# Mutations in an antibody Fv modelled against elongation factor Tu

The target was elongation factor Tu from Pseudomonadota, the protein that delivers aminoacyl-tRNA to the ribosome. The sequence used may represent a single domain.

Target sequence: MPETFLAEIHLLSAEDGGRVGPLVSGEWRTVLGIKDEHWSARMQFDDAPAPGECFRATVQLLVPEAKQHFLAGAKFTVWEGGTKGVGHVLPPAL

Starting Fv: VH: QVQLQQSGAELVKPGASVKLSCKASGYISTKSPMQWVKQRPGQGLEWIGEIFAGFDLENYNQKFKGKATLTVDTSSSTAYMQLSSLTSEDSAVYYCANNRNQIYYWGQGTTLTVSS VL: DVVMTQTPLSLPVSLGDQASISCRSSQSLVYDEGNNILHWYLQKPGQSPKLLIYKASNRASGVPDRFSGSGSGTDFTLKISRVEAEDLGVYFCSQQPWPPITFGGGTKLEIK

The target site combined strand residues, including Val31, His38, Trp79 and Val86, with loops bearing Glu15, Asp16, Asp36 and the stretch from Glu80 to Thr83. Numbering is sequential along each chain and follows no antibody scheme.

All structures and outcomes described here were computed, and none was measured experimentally. Each mutant was compared with the parent sequence, meaning the best design at that point.

## Heavy-chain Asn99 to Asp

Heavy-chain Asn99, in CDR-H3, packed against target Gly17. Set against the parent sequence, the Asp mutant was far inferior in predicted binding. It could not be placed reliably on the target. The added negative charge may have been repelled by nearby target Glu15 and Asp16.

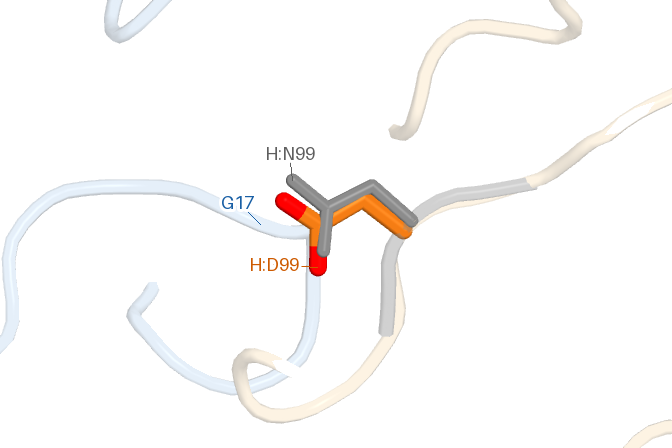
Heavy-chain Asn99 to Asp beside target Gly17, with the old side chain in gray, the new one in orange and target residues in blue. Only one of the repeated predictions is pictured each time, with dashes for its possible hydrogen bonds; some don't hold up in repeat predictions, and the text doesn't count them.

## Heavy-chain Phe55 to Met

Heavy-chain Phe55, in CDR-H2, lay against target His10 and Val86 and made a backbone hydrogen bond to target Lys75. With Met, predicted affinity fell. The hydrogen bond and Val86 contact survived, but the His10 contact disappeared, and heavy-chain Leu57 lost target Phe76. A flexible side chain probably covered this patch less well than a flat ring.

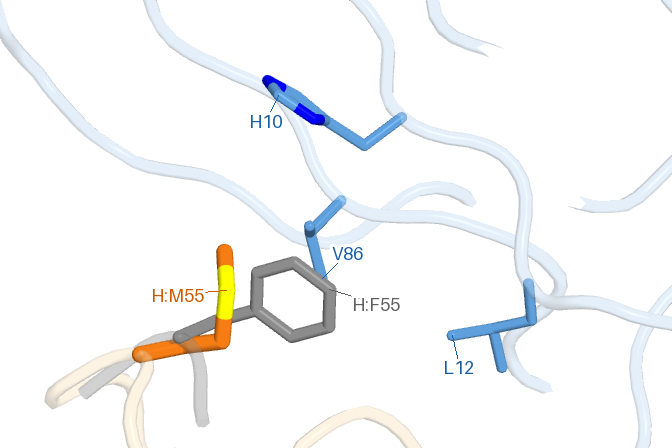
Heavy-chain Phe55 to Met, with target His10, Leu12 and Val86.

## Light-chain Pro99 to Ser

Light-chain Pro99, in CDR-L3, nestled against target Val31, His38 and Trp79. In silico, the Ser mutant's affinity declined sharply relative to the parent sequence. No dependable binding mode emerged. Serine offers less nonpolar surface and lacks the backbone restraint of proline, and either loss could have mattered.

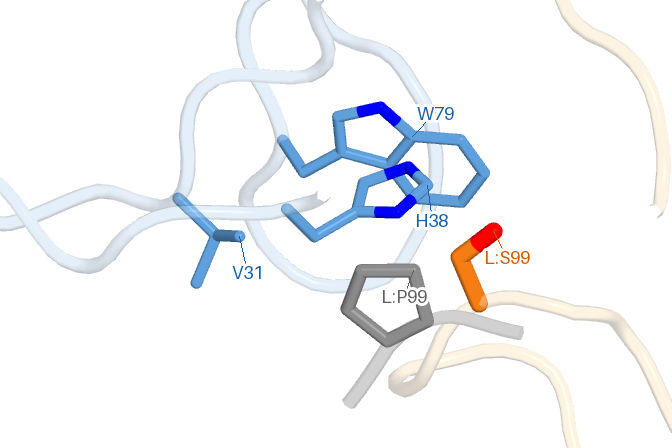
Light-chain Pro99 to Ser, with target Val31, His38 and Trp79.

## Light-chain Gln96 to Glu

Light-chain Gln96, in CDR-L3, touched target Gly81 and hydrogen-bonded through its backbone to target Trp79. With Glu, the binder was predicted to hold the target about as firmly, and the parent sequence was retained. Glu96 kept the Gly81 contact but lost the hydrogen bond, while light-chain Tyr31 gained one to the backbone of target Trp79. These changes may have offset each other.

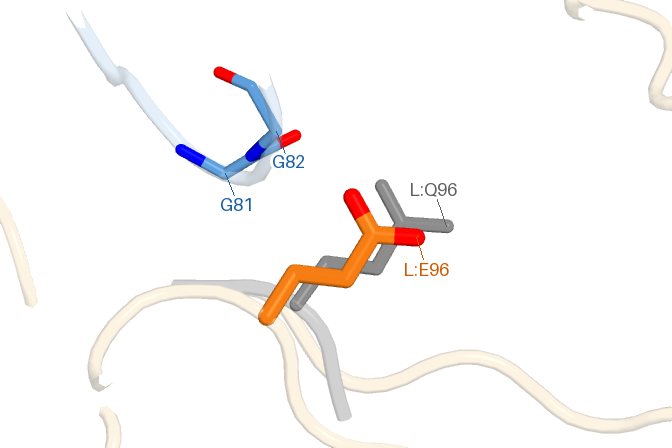
Light-chain Gln96 to Glu, with target Gly81 and Gly82.

## Heavy-chain Ser29 to Asp

Heavy-chain Ser29, in CDR-H1, formed a hydrogen bond with target Asp16. Replacing it with Asp was highly unfavorable for predicted binding. The mutant's position on the target was uncertain. Exchanging a hydrogen-bond donor for a carboxylate probably set two negative charges against each other.

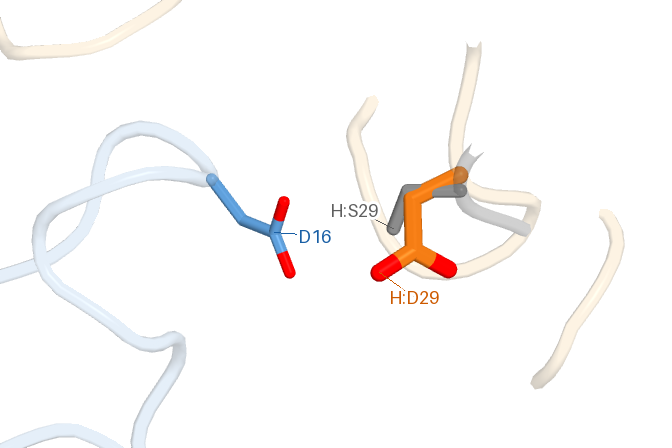
Heavy-chain Ser29 to Asp, with target Asp16.

## Heavy-chain Arg100 to Asn

Heavy-chain Arg100, in CDR-H3, packed against target Glu15 and formed a salt bridge with it. The Asn mutant's computed binding was much poorer than that of the parent sequence. No convincing complex was obtained. Short, neutral asparagine presumably lacked both the reach and the charge to engage this acidic loop.

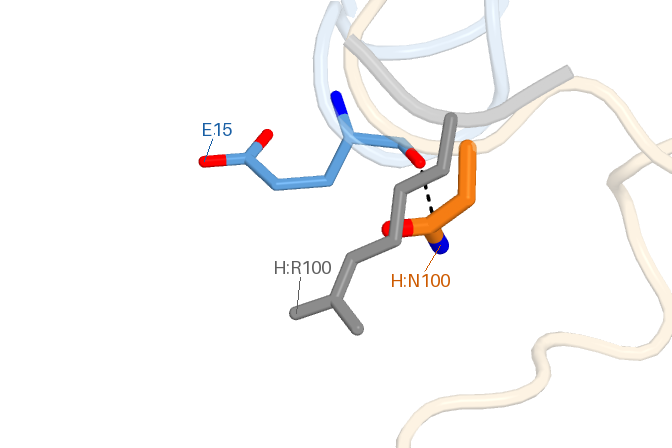
Heavy-chain Arg100 to Asn, with target Glu15.

## Light-chain Pro99 to Leu

Light-chain Pro99, still in contact with target Val31, His38 and Trp79, was next changed to Leu. Predicted affinity fell steeply. As with Ser, the binding mode was unresolved. Hydrophobicity alone thus seemed insufficient, pointing to the compact shape or rigidity of proline.

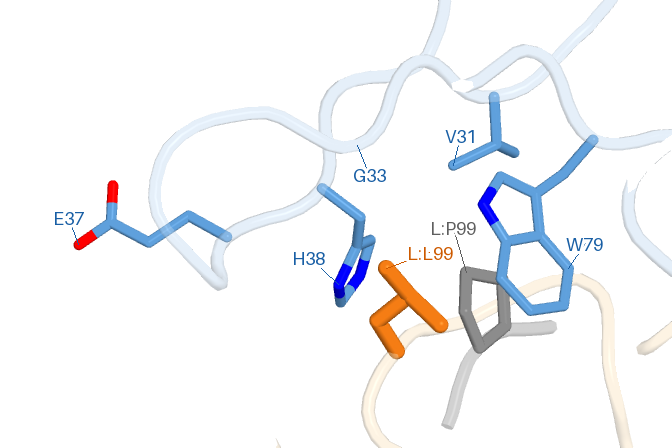
Light-chain Pro99 to Leu, with target Val31, Gly33, Glu37, His38 and Trp79.

## Heavy-chain Ser32 to His

Heavy-chain Ser32, in CDR-H1, rested against target Asp16. In silico, the His mutant's affinity dropped far below that of the parent sequence. It had no trustworthy placement on the target. The imidazole ring may have been too large for the space beside this target loop.

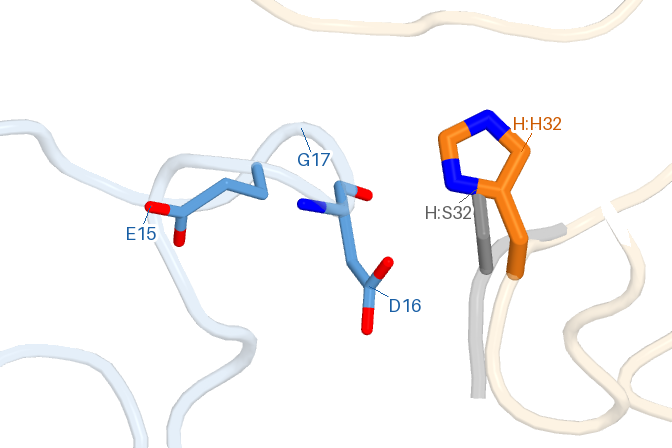
Heavy-chain Ser32 to His, with target Glu15, Asp16 and Gly17.

## Light-chain Ile37 to Tyr

Light-chain Ile37, in CDR-L1, contacted target Gly81. With Tyr, the binder was predicted to hold the target more firmly, and this mutant became the parent sequence. Tyr37 covered both target Glu80 and Gly81 and hydrogen-bonded to Glu80. Heavy-chain Arg100 also gained contact with target Asp16, and light-chain Gln96 formed a backbone hydrogen bond with target Gly82. Glycine leaves the backbone exposed, which probably suited a broad, flat ring.

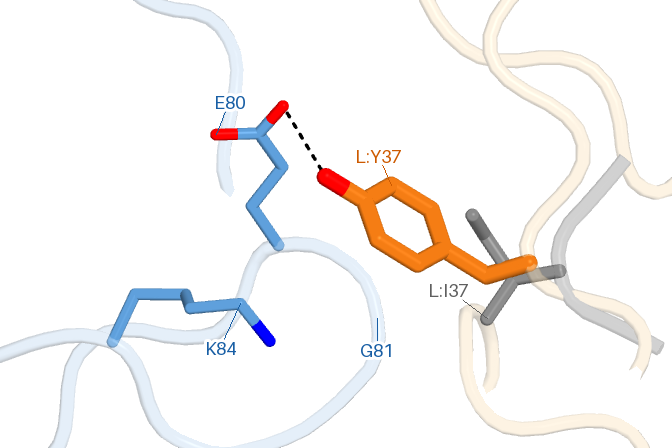
Light-chain Ile37 to Tyr, with target Glu80, Gly81 and Lys84.

## Light-chain Gln96 to Leu

Light-chain Gln96 now touched target Gly81 and shared a backbone hydrogen bond with target Gly82. Mutation to Leu was favorable for predicted binding and was carried forward. Leu96 preserved both interactions. Light-chain Tyr31 gained contact with target Thr30, while light-chain Tyr37 lost its hydrogen bond to target Glu80. These contacts did not clearly explain the gain, although a nonpolar side chain may be easier to bury here than Gln or Glu.

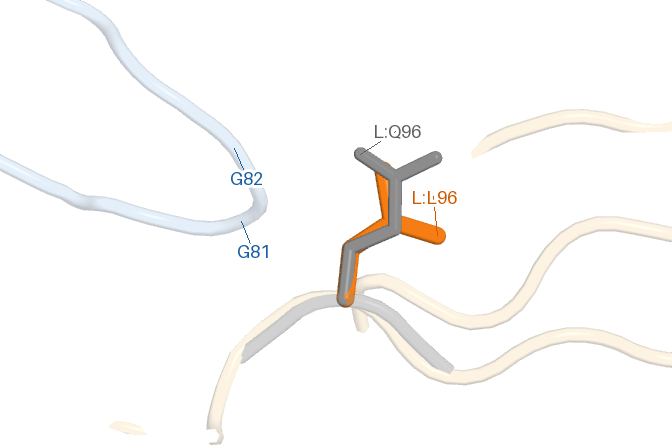
Light-chain Gln96 to Leu, with target Gly81 and Gly82.

## Light-chain Pro97 to Ser

Light-chain Pro97, in CDR-L3, only grazed target Val31 and Gly81. Set against the parent sequence, the Ser mutant was superior in predicted binding and replaced it. Ser97 itself just brushed target Trp79 and Gly81. However, light-chain Leu96 gained a backbone hydrogen bond to target Trp79, and light-chain Tyr37 regained its bond to target Glu80, while heavy-chain Asn99 drew away from target Gly17. The benefit was probably indirect, with a freer backbone letting neighbors settle.

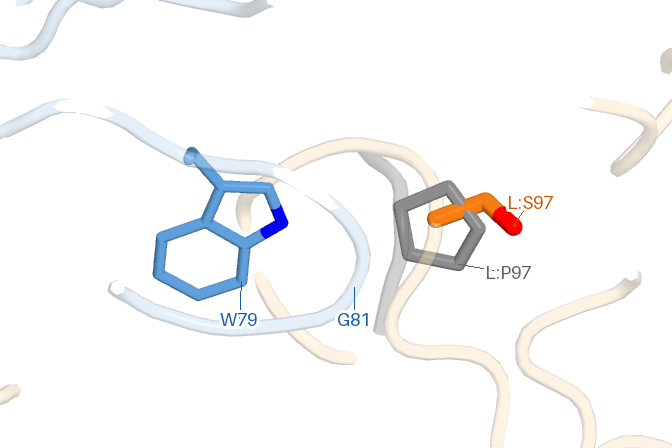
Light-chain Pro97 to Ser, with target Trp79 and Gly81.

## Light-chain Tyr37 to Phe

Light-chain Tyr37 packed against target Glu80 and Gly81 and hydrogen-bonded to Glu80. With Phe, predicted affinity stayed roughly where it was, and Tyr was kept. Phe37 retained the packing without the hydrogen bond. This suggested that the ring, more than the hydroxyl, accounted for the earlier gain over Ile.

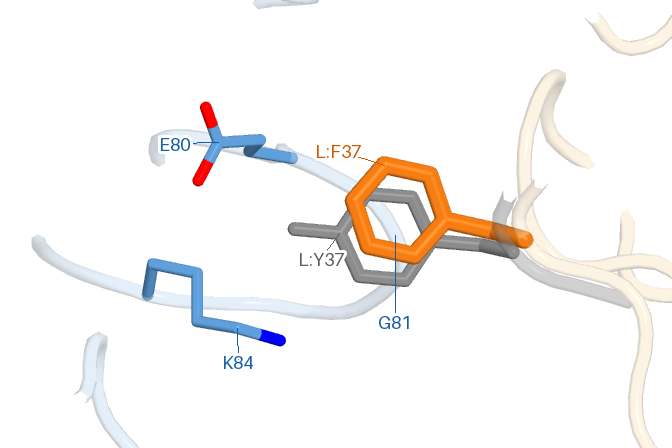
Light-chain Tyr37 to Phe, with target Glu80, Gly81 and Lys84.

## Heavy-chain Asn99 to Ser

Heavy-chain Asn99 by now made only marginal contact with target Asp16 and Gly17. In silico, the Ser mutant's affinity declined relative to the parent sequence. Ser99 was similarly peripheral, but contacts shifted elsewhere. Heavy-chain Lys31, Pro33 and Phe52 lost target Asp16, Thr83 and Leu12, respectively, while gains included a salt bridge from heavy-chain Asp56 to target Lys75. Since neither Asp nor Ser could replace it, Asn99 may help position the heavy-chain loops.

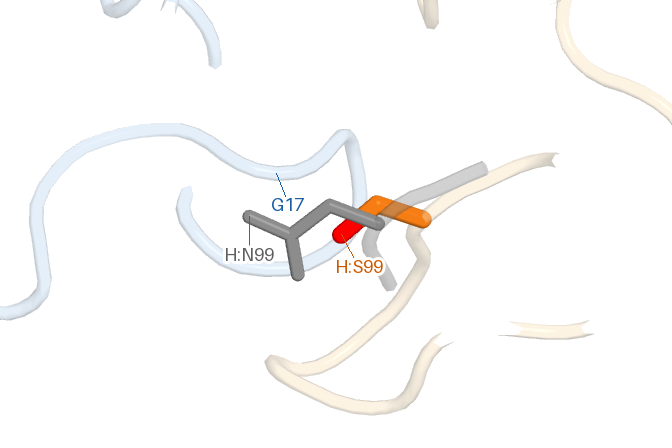
Heavy-chain Asn99 to Ser, with target Gly17.

## Light-chain Asn35 to Asp

Light-chain Asn35, in CDR-L1, lay at the edge of contact with target Glu80. With Asp, the modelled binder held the target about as firmly, so the parent sequence stood. Asp35 made no lasting target contact, which may explain why its charge was tolerated. Light-chain Asp32 and Tyr37 lost hydrogen bonds to target Arg29 and Glu80, respectively, while heavy-chain Asn99 returned to target Gly17.

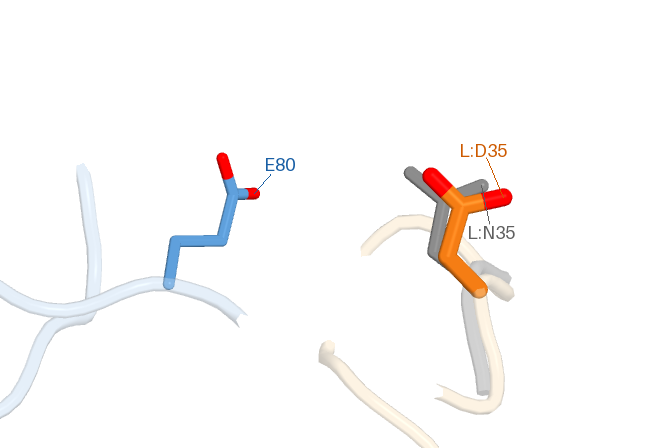
Light-chain Asn35 to Asp, with target Glu80.

## Heavy-chain Ser32 to Tyr

Heavy-chain Ser32, still resting against target Asp16, was changed to Tyr. The mutation was strongly unfavorable for predicted binding. Tyr32 kept that contact, and heavy-chain Phe55 regained target His10. However, heavy-chain Pro33 lost target Thr83, and heavy-chain Asn59 lost both target His38 and its hydrogen bond to target Thr77. As with His, bulk was the likely cause, here apparently displacing other parts of the heavy chain.

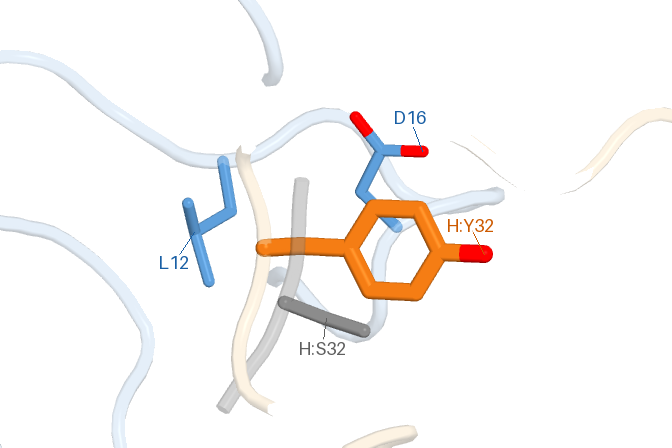
Heavy-chain Ser32 to Tyr, with target Leu12 and Asp16.

## Light-chain Pro99 to Phe

Light-chain Pro99, which sat against target Val31, His38 and Trp79, was changed to Phe. The mutant's computed binding was inferior to that of the parent sequence. Phe99 still reached target His38 and Trp79, but both it and light-chain Trp98 lost target Val31. The penalty was smaller than for Ser or Leu, perhaps because a ring preserved some packing, although those mutants came from an earlier parent sequence.

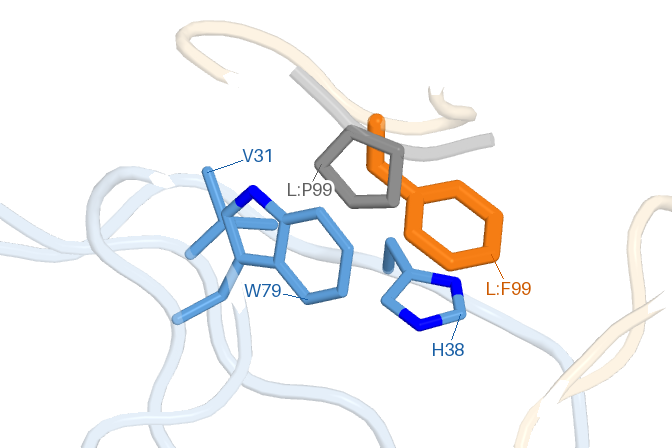
Light-chain Pro99 to Phe, with target Val31, His38 and Trp79.

## The resulting design

The best design carried three light-chain mutations: Ile37 to Tyr, Gln96 to Leu and Pro97 to Ser. Its predicted binding was far better than that of the starting Fv, and its interface was modelled with confidence.

Final Fv: VH: QVQLQQSGAELVKPGASVKLSCKASGYISTKSPMQWVKQRPGQGLEWIGEIFAGFDLENYNQKFKGKATLTVDTSSSTAYMQLSSLTSEDSAVYYCANNRNQIYYWGQGTTLTVSS VL: DVVMTQTPLSLPVSLGDQASISCRSSQSLVYDEGNNYLHWYLQKPGQSPKLLIYKASNRASGVPDRFSGSGSGTDFTLKISRVEAEDLGVYFCSQLSWPPITFGGGTKLEIK

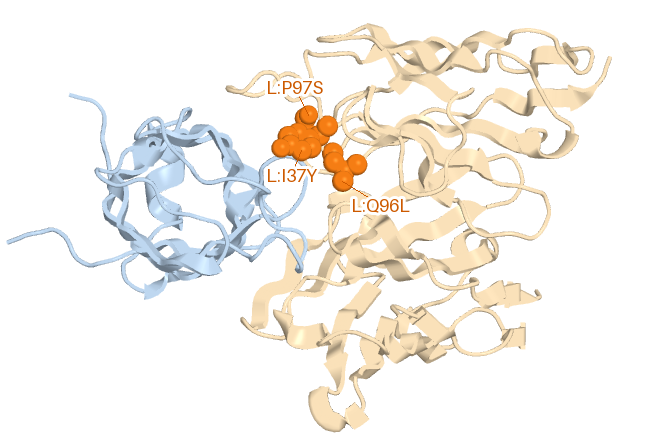
The final complex, with the target in pale blue, the binder in pale orange and side chains differing from the start as orange spheres.

## What the predictions favored

At the acidic target loop containing Glu15 and Asp16, the predictions favored a positive charge from heavy-chain Arg100, which finally formed its salt bridge with target Asp16. They also favored serine at heavy-chain positions 29 and 32, and Asn at heavy-chain position 99.

On the target strands, heavy-chain Phe55 was preferred to Met beside target Val86, and light-chain Pro99 was preferred to every replacement tried against target Val31, His38 and Trp79. Heavy-chain Phe52 and Leu57 supplied further nonpolar packing, and heavy-chain Lys65 paired with target Asp36, but these positions were not varied.

The predicted gains all came near target residues Trp79 to Gly82. This stretch favored an aromatic ring at light-chain position 37, nonpolar Leu at light-chain position 96 and Ser over Pro at light-chain position 97. The changes to avoid, by these predictions, were added negative charge or lost positive charge near target Glu15 and Asp16, bulk at heavy-chain position 32, and loss of the light-chain Pro99 or heavy-chain Phe55 rings.